# Reading a minibinder interface on a bacterial ABM domain protein

The target is a bacterial ABM domain-containing protein: MPHILEMPCFKIKDGVSEADFLRAHEKFNREFMSKQKGYVSHSLIRNGAKWFDVAVWDSVASKQKAYIDIYKYDGIEEYMSFIDQEGTDDDIPLYTVVTTY

The starting design is a minibinder of 77 residues: SEEKISAETAIAIAKEVLDIKDDEEARKILEEYFGGDMDSSEYRAIQVLMRIVRKKGGSNETYNKLVKVLKEVVRKQ

Predicted complex (target, then binder):
Amino acid sequence: MPHILEMPCFKIKDGVSEADFLRAHEKFNREFMSKQKGYVSHSLIRNGAKWFDVAVWDSVASKQKAYIDIYKYDGIEEYMSFIDQEGTDDDIPLYTVVTTY
Amino acid sequence: SEEKISAETAIAIAKEVLDIKDDEEARKILEEYFGGDMDSSEYRAIQVLMRIVRKKGGSNETYNKLVKVLKEVVRKQ
């Protein structure tokens, strides 16, 4: 089965320290993302004020389960407190990873 | 997970998060965004509720309410 990539685009809230957000993002990856079944990789990228949270999963099912199980993670509210939800994409397409070298 | 969220539960969530008092008002909004049957997978229901909050609520406060409600709903499954 092909790997699946998602890359939701968001902004961090005004007044949030970038260093504080990066620490929260590392904590979120260490405590939740990297422990999910089917987790392949997680990269944080940016273009100016736009951030993209790039995650690769071994299947659509793995991504969908993680999307639900994030609400069982005790740190989810802390992590989301850094993110400006008014600037977050409505639709997050899933991409098929055709090849990786 | 292959869990489902019932139409009744989705209506209750939308009412709480968007401060809607009337069941039929909440149902109409949900029907619009689901495009039909509201008895759906937990994944689909969360997607739809997130979209509704972004389009109808538009604030971080409304989003925070949804996150709190979803923590309760998902943990009961």

The site has a hydrophobic patch on the target's helices, made of Y67, I68, Y71, I76 and M80 and bordered by K72, D74 and E77. Beside it runs an acidic stretch from D84 to D91.

The binder meets this surface with two helices. Its helix 3 sets Y43 and I46 against the patch and extends R51, R54 and K55 toward the acidic stretch. Its helix 4 surrounds target Y71 with V67, L70, K71 and V74.

All structures and binding outcomes here are computed, and none has been measured.

## Trial 1

Is the I46M/K71L variant a stronger or weaker binder than the starting design? Far weaker, by prediction. In the starting binder, I46 on helix 3 rests on target Y67, I68 and Y71, while K71 on helix 4 lies along target Y71 and I76 and forms a salt bridge with E77.

Leucine cannot keep that bridge, and methionine replaces a compact branched side chain with a flexible one. Either could matter, but the variant cannot be reliably placed on the target.

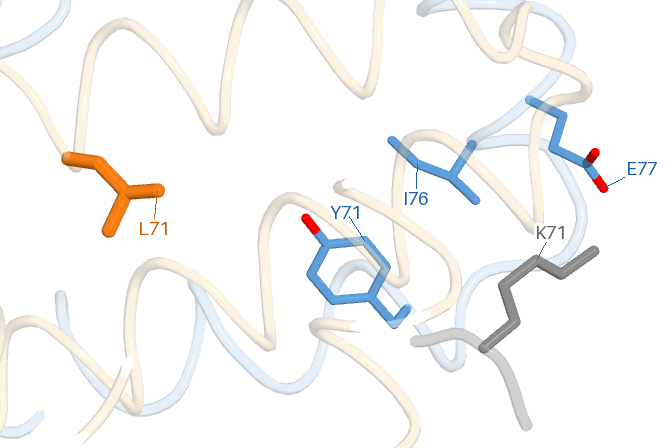
K71L near target Y71, I76 and E77, overlaid on the earlier pose, with the old side chain gray, the new one orange and target residues blue. Each close-up shows one of several predicted models, with close polar atoms joined by dashes; the discussion ignores those that don't recur across predictions.

## Trial 2

Does R54K/K55N make the binder grip the target better? No, predicted binding is far worse. On helix 3, binder R54 contacts target T88 and D90 and hydrogen-bonds to the backbone of D89, while binder K55 pairs with target D90.

No dependable complex emerges for the variant. Losing a positive charge and arginine's broad hydrogen-bonding head plausibly loosens the hold on this acidic loop.

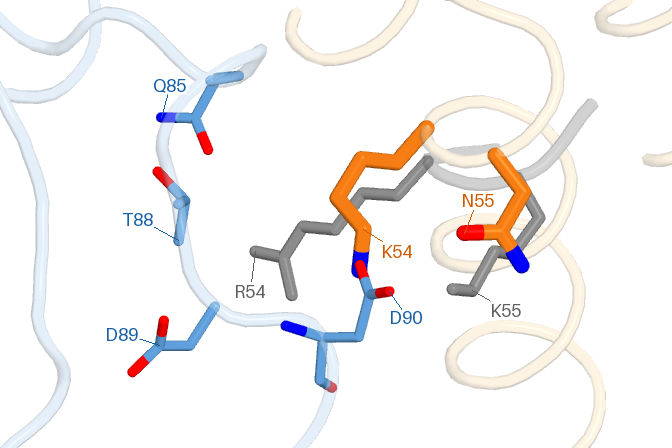
R54K/K55N overlaid on the earlier pose, beside target Q85, T88, D89 and D90.

## Trial 3

Does G58P/N60D/R75K hurt binding? Yes, the predicted loss is large. Binder G58, in a loop, only grazes target E86. On helix 4, binder N60 hydrogen-bonds to target D84 and the Q85 backbone, and binder R75 engages target D74 and the backbone of Y71 and K72.

The new contacts are uncertain. Aspartate would bring a negative charge beside target D84, and proline could strain the loop, but the three effects cannot be separated.

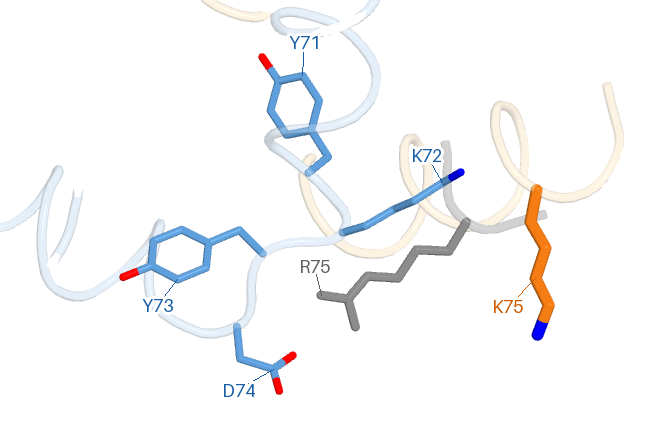
R75K with target Y71, K72, Y73 and D74.

## Trial 4

Is K56Y/L70I/V74A stronger or weaker than the starting design? Much weaker in the prediction, with no clear binding arrangement. Binder K56 on helix 3 has no lasting target contact to lose. On helix 4, however, L70 and V74 both touch target Y71, and the valine also reaches target I68 and K72. Shrinking one side chain and moving the branch of the other may spoil that fit.

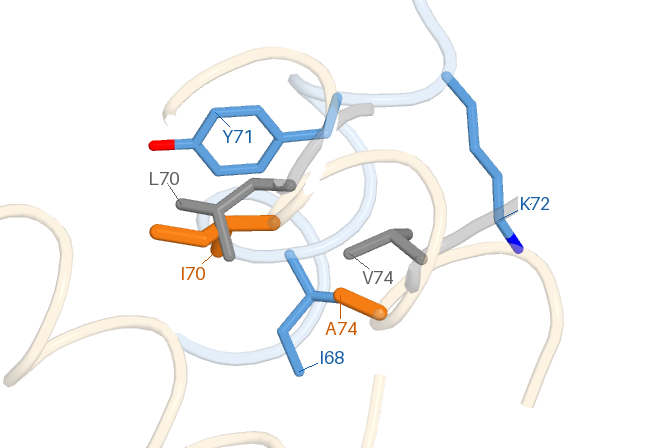
V74A and L70I superimposed on the earlier pose, with target I68, Y71 and K72.

## Trial 5

Does R54Q/K55R improve binding? No, computed binding falls steeply, and the variant's placement is unresolved. Binder position 55 keeps the charge that pairs with target D90, while position 54, facing target T88 to D90, becomes neutral. As in trial 2, the pair loses both R54 and a positive charge, so the acidic loop may need either or both.

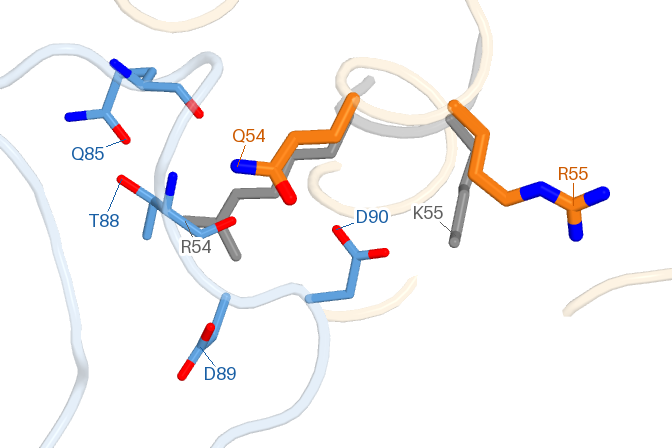
R54Q/K55R set on the earlier pose, near target Q85, T88, D89 and D90.

## Trial 6

Does I46Q/K71W harm the interaction? Yes, severely, according to the prediction. Glutamine puts a polar amide where binder I46 meets target Y67, I68 and Y71. Tryptophan puts a bulky neutral ring where binder K71 pairs with target E77. Both look like poor matches, though there is no trustworthy structure to confirm it. The starting design remains the best so far.

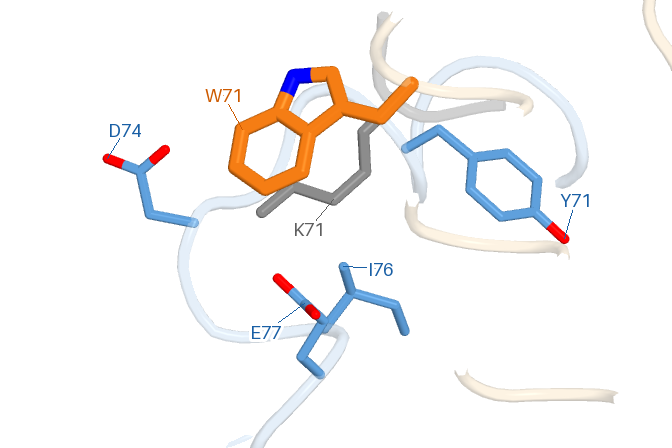
K71W overlaid on the earlier pose, among target Y71, D74, I76 and E77.

## Trial 7

Is M50R/K68R a stronger or weaker binder than the best design so far? Stronger, by prediction, and both mutations are carried forward. Binder M50 on helix 3 brushes target Y67 and Y71, and its replacement brushes only Y71. On helix 4, R68 touches target E77 more lightly than the lysine does.

Elsewhere, binder Y43 trades packing against target K63 for a hydrogen bond, and the backbone of binder N60 bonds to target E86. Binder I46 and Q47 ease away from target Y67. Extra positive charge may suit this acidic site, but the local contacts do not explain the gain.

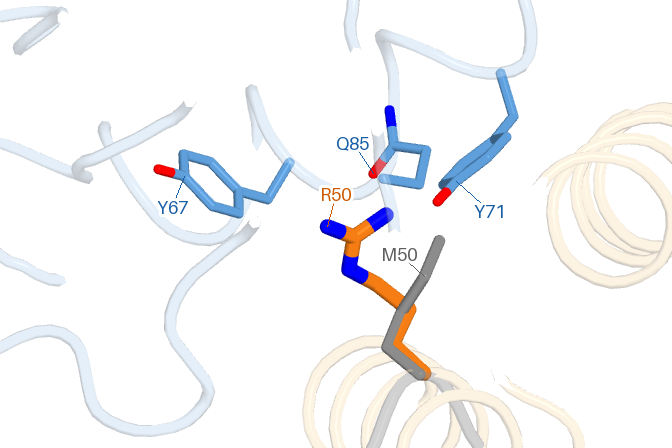
M50R beside target Y67, Y71 and Q85.

## Trial 8

Does V67K/R68K/R75K make the design bind better? No, modelled binding is far worse. All three sit on helix 4. Binder V67 lies against target Y71 and M80, whereas K67 leaves the ring and contacts E77 and M80. Binder position 68 still skims target E77, and K75 keeps only a faint contact with target D74.

Binder K71 also loses its salt bridge to target E77. Placing a charge in the hydrophobic patch is a plausible cause, though it is not tested alone.

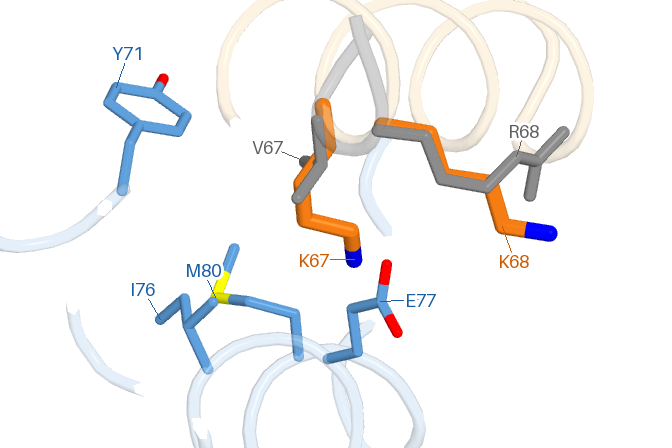
V67K and R68K with target Y71, I76, E77 and M80.

## Trial 9

Does E42M/Y43H/R68E hurt binding? Yes, predicted binding drops sharply, leaving no credible complex. On helix 3, binder E42 leans on target I68, and binder Y43 covers target Q64, Y67 and I68 while hydrogen-bonding to K63. The smaller histidine may not span that surface, and glutamate at binder position 68 could repel target E77.

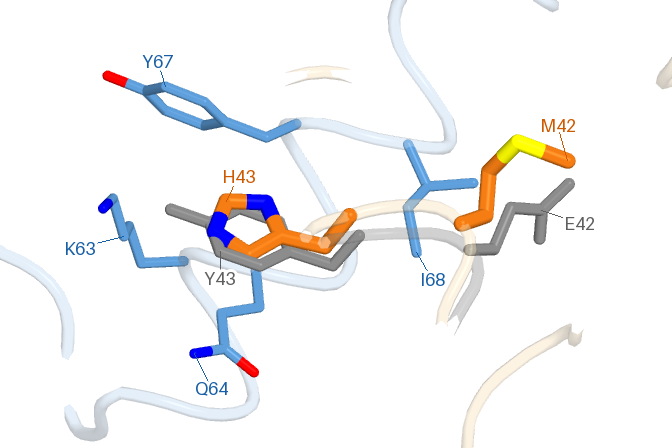
Y43H and E42M placed on the earlier pose, with target K63, Q64, Y67 and I68.

## Trial 10

Is E42R/Q47N/R54K stronger or weaker than the best design so far? Weaker, as computed. Along helix 3, binder R42 keeps the contact with target I68, and N47 turns a glancing contact with target Y67 into packing and a hydrogen bond. Binder K54 retains arginine's links to target D90 and the T88 backbone, gives up D89 and adds a bond to the E86 backbone. These contacts look no poorer, so they leave the decline unexplained.

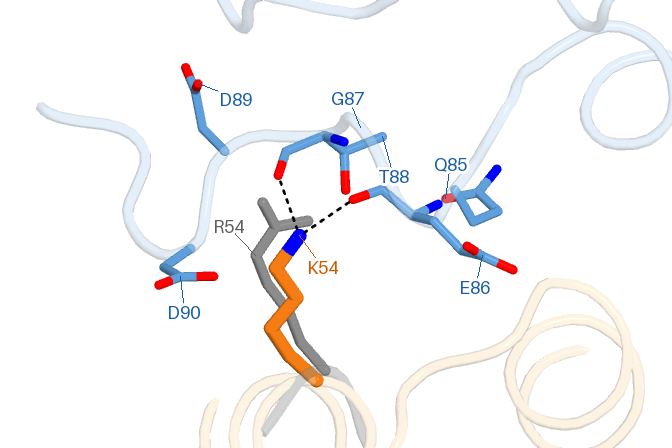
R54K alongside the target stretch from Q85 to D90.

## Trial 11

Does Y43Q/V67W/R75Y strengthen binding? No, it is predicted to bind far worse, and its position on the target is uncertain. Glutamine removes the binder ring lying on target Y67 and I68. Tryptophan may crowd valine's space beside target Y71 and M80, and tyrosine cannot replace arginine's salt bridge to target D74. Any of these could contribute.

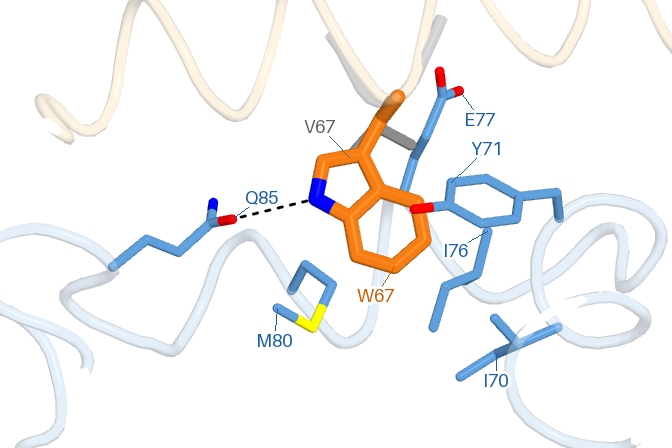
V67W among target I70, Y71, I76, E77, M80 and Q85.

## Trial 12

Does I46M/L70I damage binding? Yes, by a wide predicted margin. Like the residues they replace, binder M46 touches target I68 and Y71, and binder I70 touches target Y71.

The losses appear nearby. Binder Y43 leaves target I68, binder V74 leaves target Y71, and binder R75 loses its bond to that tyrosine's backbone. This suggests that the patch is sensitive to shape even when hydrophobic character is preserved.

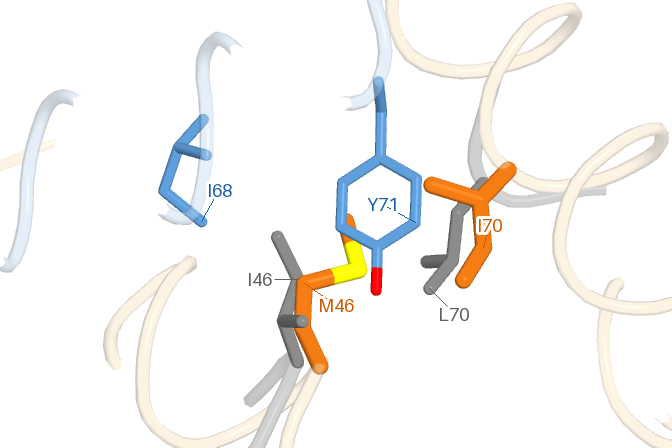
I46M/L70I against target I68 and Y71.

## Trial 13

Is I46L/R51S a stronger or weaker binder than the best design so far? Far weaker in the model, with no settled arrangement to inspect. On helix 3, leucine shifts the branch that binder I46 presents to target I68 and Y71, and serine removes the salt bridge from binder R51 to target D91. Every replacement of I46 has accompanied a large loss, though always with a second mutation.

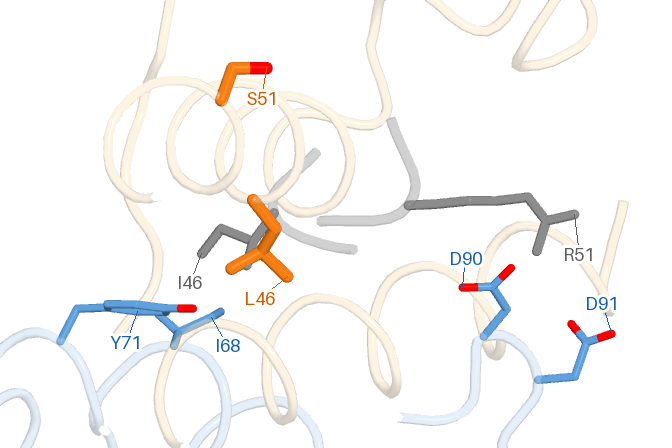
I46L/R51S overlaid on the earlier pose, with target I68, Y71, D90 and D91.

## Trial 14

Does Y43Q/K71M/R75W help the binder hold the target? No, expected binding is much worse, and the new contacts cannot be assigned. The binder gives up its aromatic cover over target Y67 and I68, along with the charges that pair with target E77 and D74. Methionine and tryptophan add hydrophobic surface, which is probably a poor substitute at this acidic border.

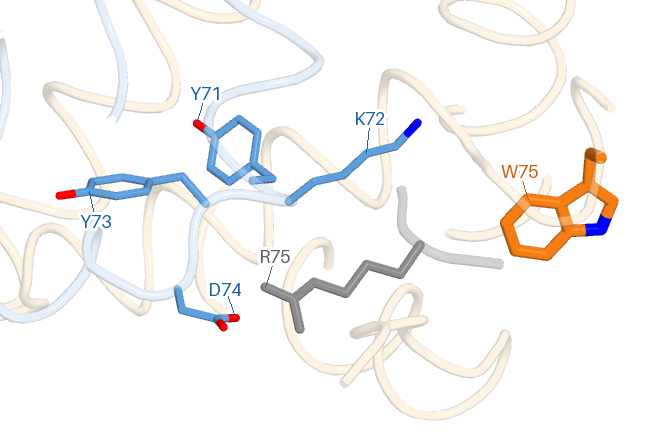
R75W superimposed on the earlier pose, near target Y71, K72, Y73 and D74.

## Trial 15

Does E42A/Y63Q/N64M hurt binding? No, it helps in the prediction, and all three mutations join the best design so far. Binder A42 still touches target I68, now without a negative charge. On helix 4, Q63 keeps tyrosine's contact with target Q85 and adds a hydrogen bond to its backbone. Binder N64 has no stable partner, whereas M64 settles against target E77 and M80.

Binder E3 also gains salt bridges to target K65 and K72, although it nears the like-charged D69. The added packing and polar links may all contribute.

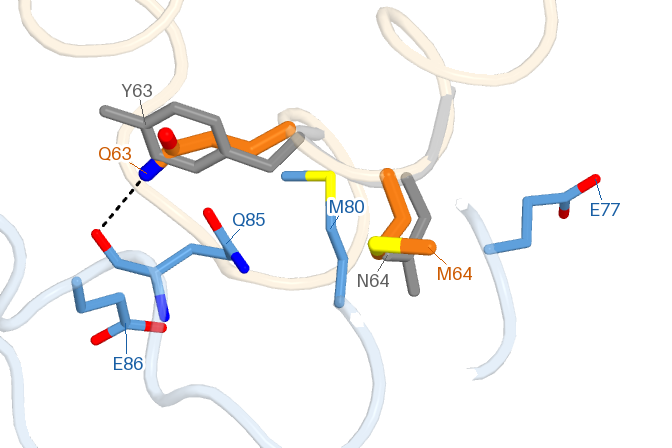
Y63Q and N64M with target E77, M80, Q85 and E86.

## Trial 16

Is M64R/R75Y stronger or weaker than this updated design? Weaker, by prediction. Binder R64 abandons methionine's contacts with target E77 and M80 and approaches the positive target K13. Binder Y75 only grazes target K72, losing arginine's backbone bonds and its bridge to target D74. Binder E3, R54 and N60 each lose a contact too. Lost packing, repulsion and broken polar links are all plausible costs.

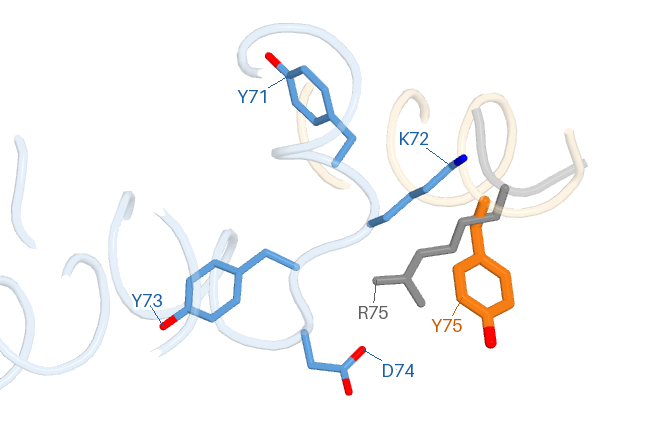
R75Y beside target Y71, K72, Y73 and D74.

## Trial 17

Does Q47K/R51K/R75K make the design bind better? No, predicted binding stays about the same, and the mutations are not kept. On helix 3, K47 lies against target Y67 more fully than glutamine does, and K51 exchanges arginine's light touch on target D90 for a salt bridge with D91.

Binder K75 keeps none of arginine's steady contacts, and binder Y43 loses its bond to target K63. Gains may offset losses, or binder R75 may matter less than its contacts suggest.

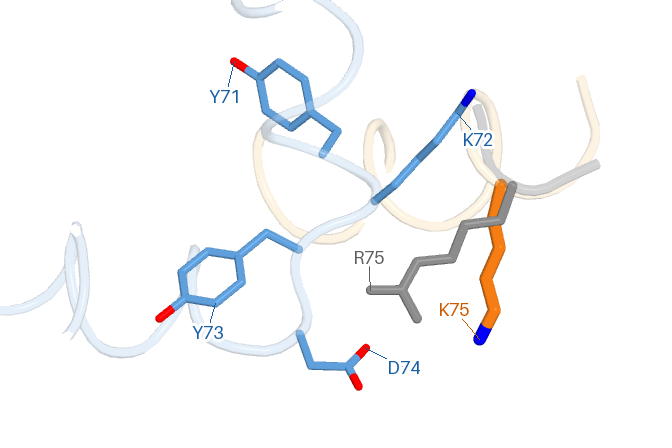
R75K near target Y71, K72, Y73 and D74.

## Trial 18

Does Y43L/S59D/L70A weaken binding? Yes, the computed loss is large. Binder L43 still meets target Q64, Y67 and I68 but lacks the hydroxyl to bond with K63. In the binder's loop, D59 skims target E86 as serine does, now with a like charge. Binder A70 reaches target Y71 with less bulk than leucine, and binder I46 slips off target I68. Looser packing and repulsion may act together.

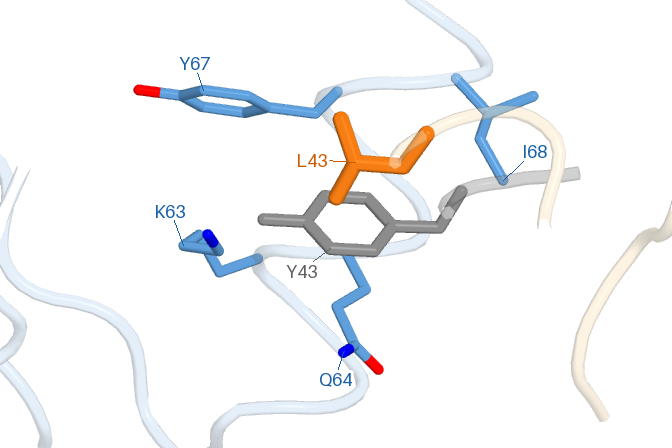
Y43L with target K63, Q64, Y67 and I68.

## What this target wants

The best design overall comes from trial 15. It carries E42A/M50R/Y63Q/N64M/K68R and is predicted to bind far better than the starting design.

Its sequence is: SEEKISAETAIAIAKEVLDIKDDEEARKILEEYFGGDMDSSAYRAIQVLRRIVRKKGGSNETQMKLVRVLKEVVRKQ

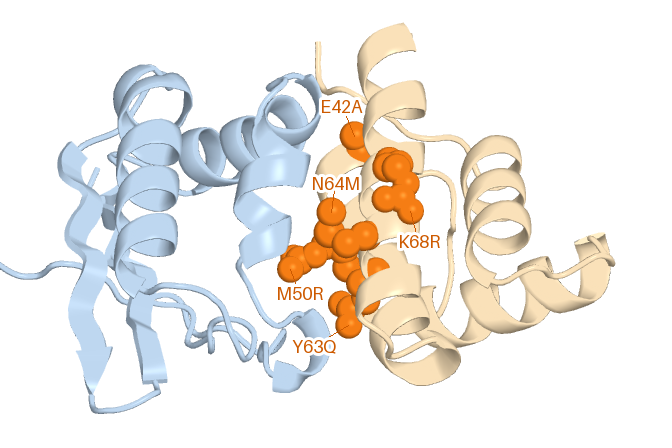
The final complex, with the target pale blue, the binder pale orange and side chains that differ from the start as orange spheres.

Because the mutations come in groups, preferences at single positions are inferences. Over target Y67, I68 and Y71, the predictions favor a closely fitted binder surface: tyrosine at 43, isoleucine at 46, leucine at 70 and valines at 67 and 74. The favored design extends this with methionine at 64 against target M80, and alanine suffices at 42.

Around that core, the predictions favor positive side chains facing acids. Binder R54 pairs with target D90, binder R68 and K71 with target E77, and binder R75 with target D74, although that last link can be lost without net cost alongside other changes. Neutral amides at binder positions 60 and 63 supply hydrogen bonds to the target's D84 to E86 segment.

The predictions argue against polar or charged replacements in the hydrophobic core, changes to its size or branching, and like charges near target K13, E77, D84 or E86. They favor keeping the core intact and adding contacts at its edges.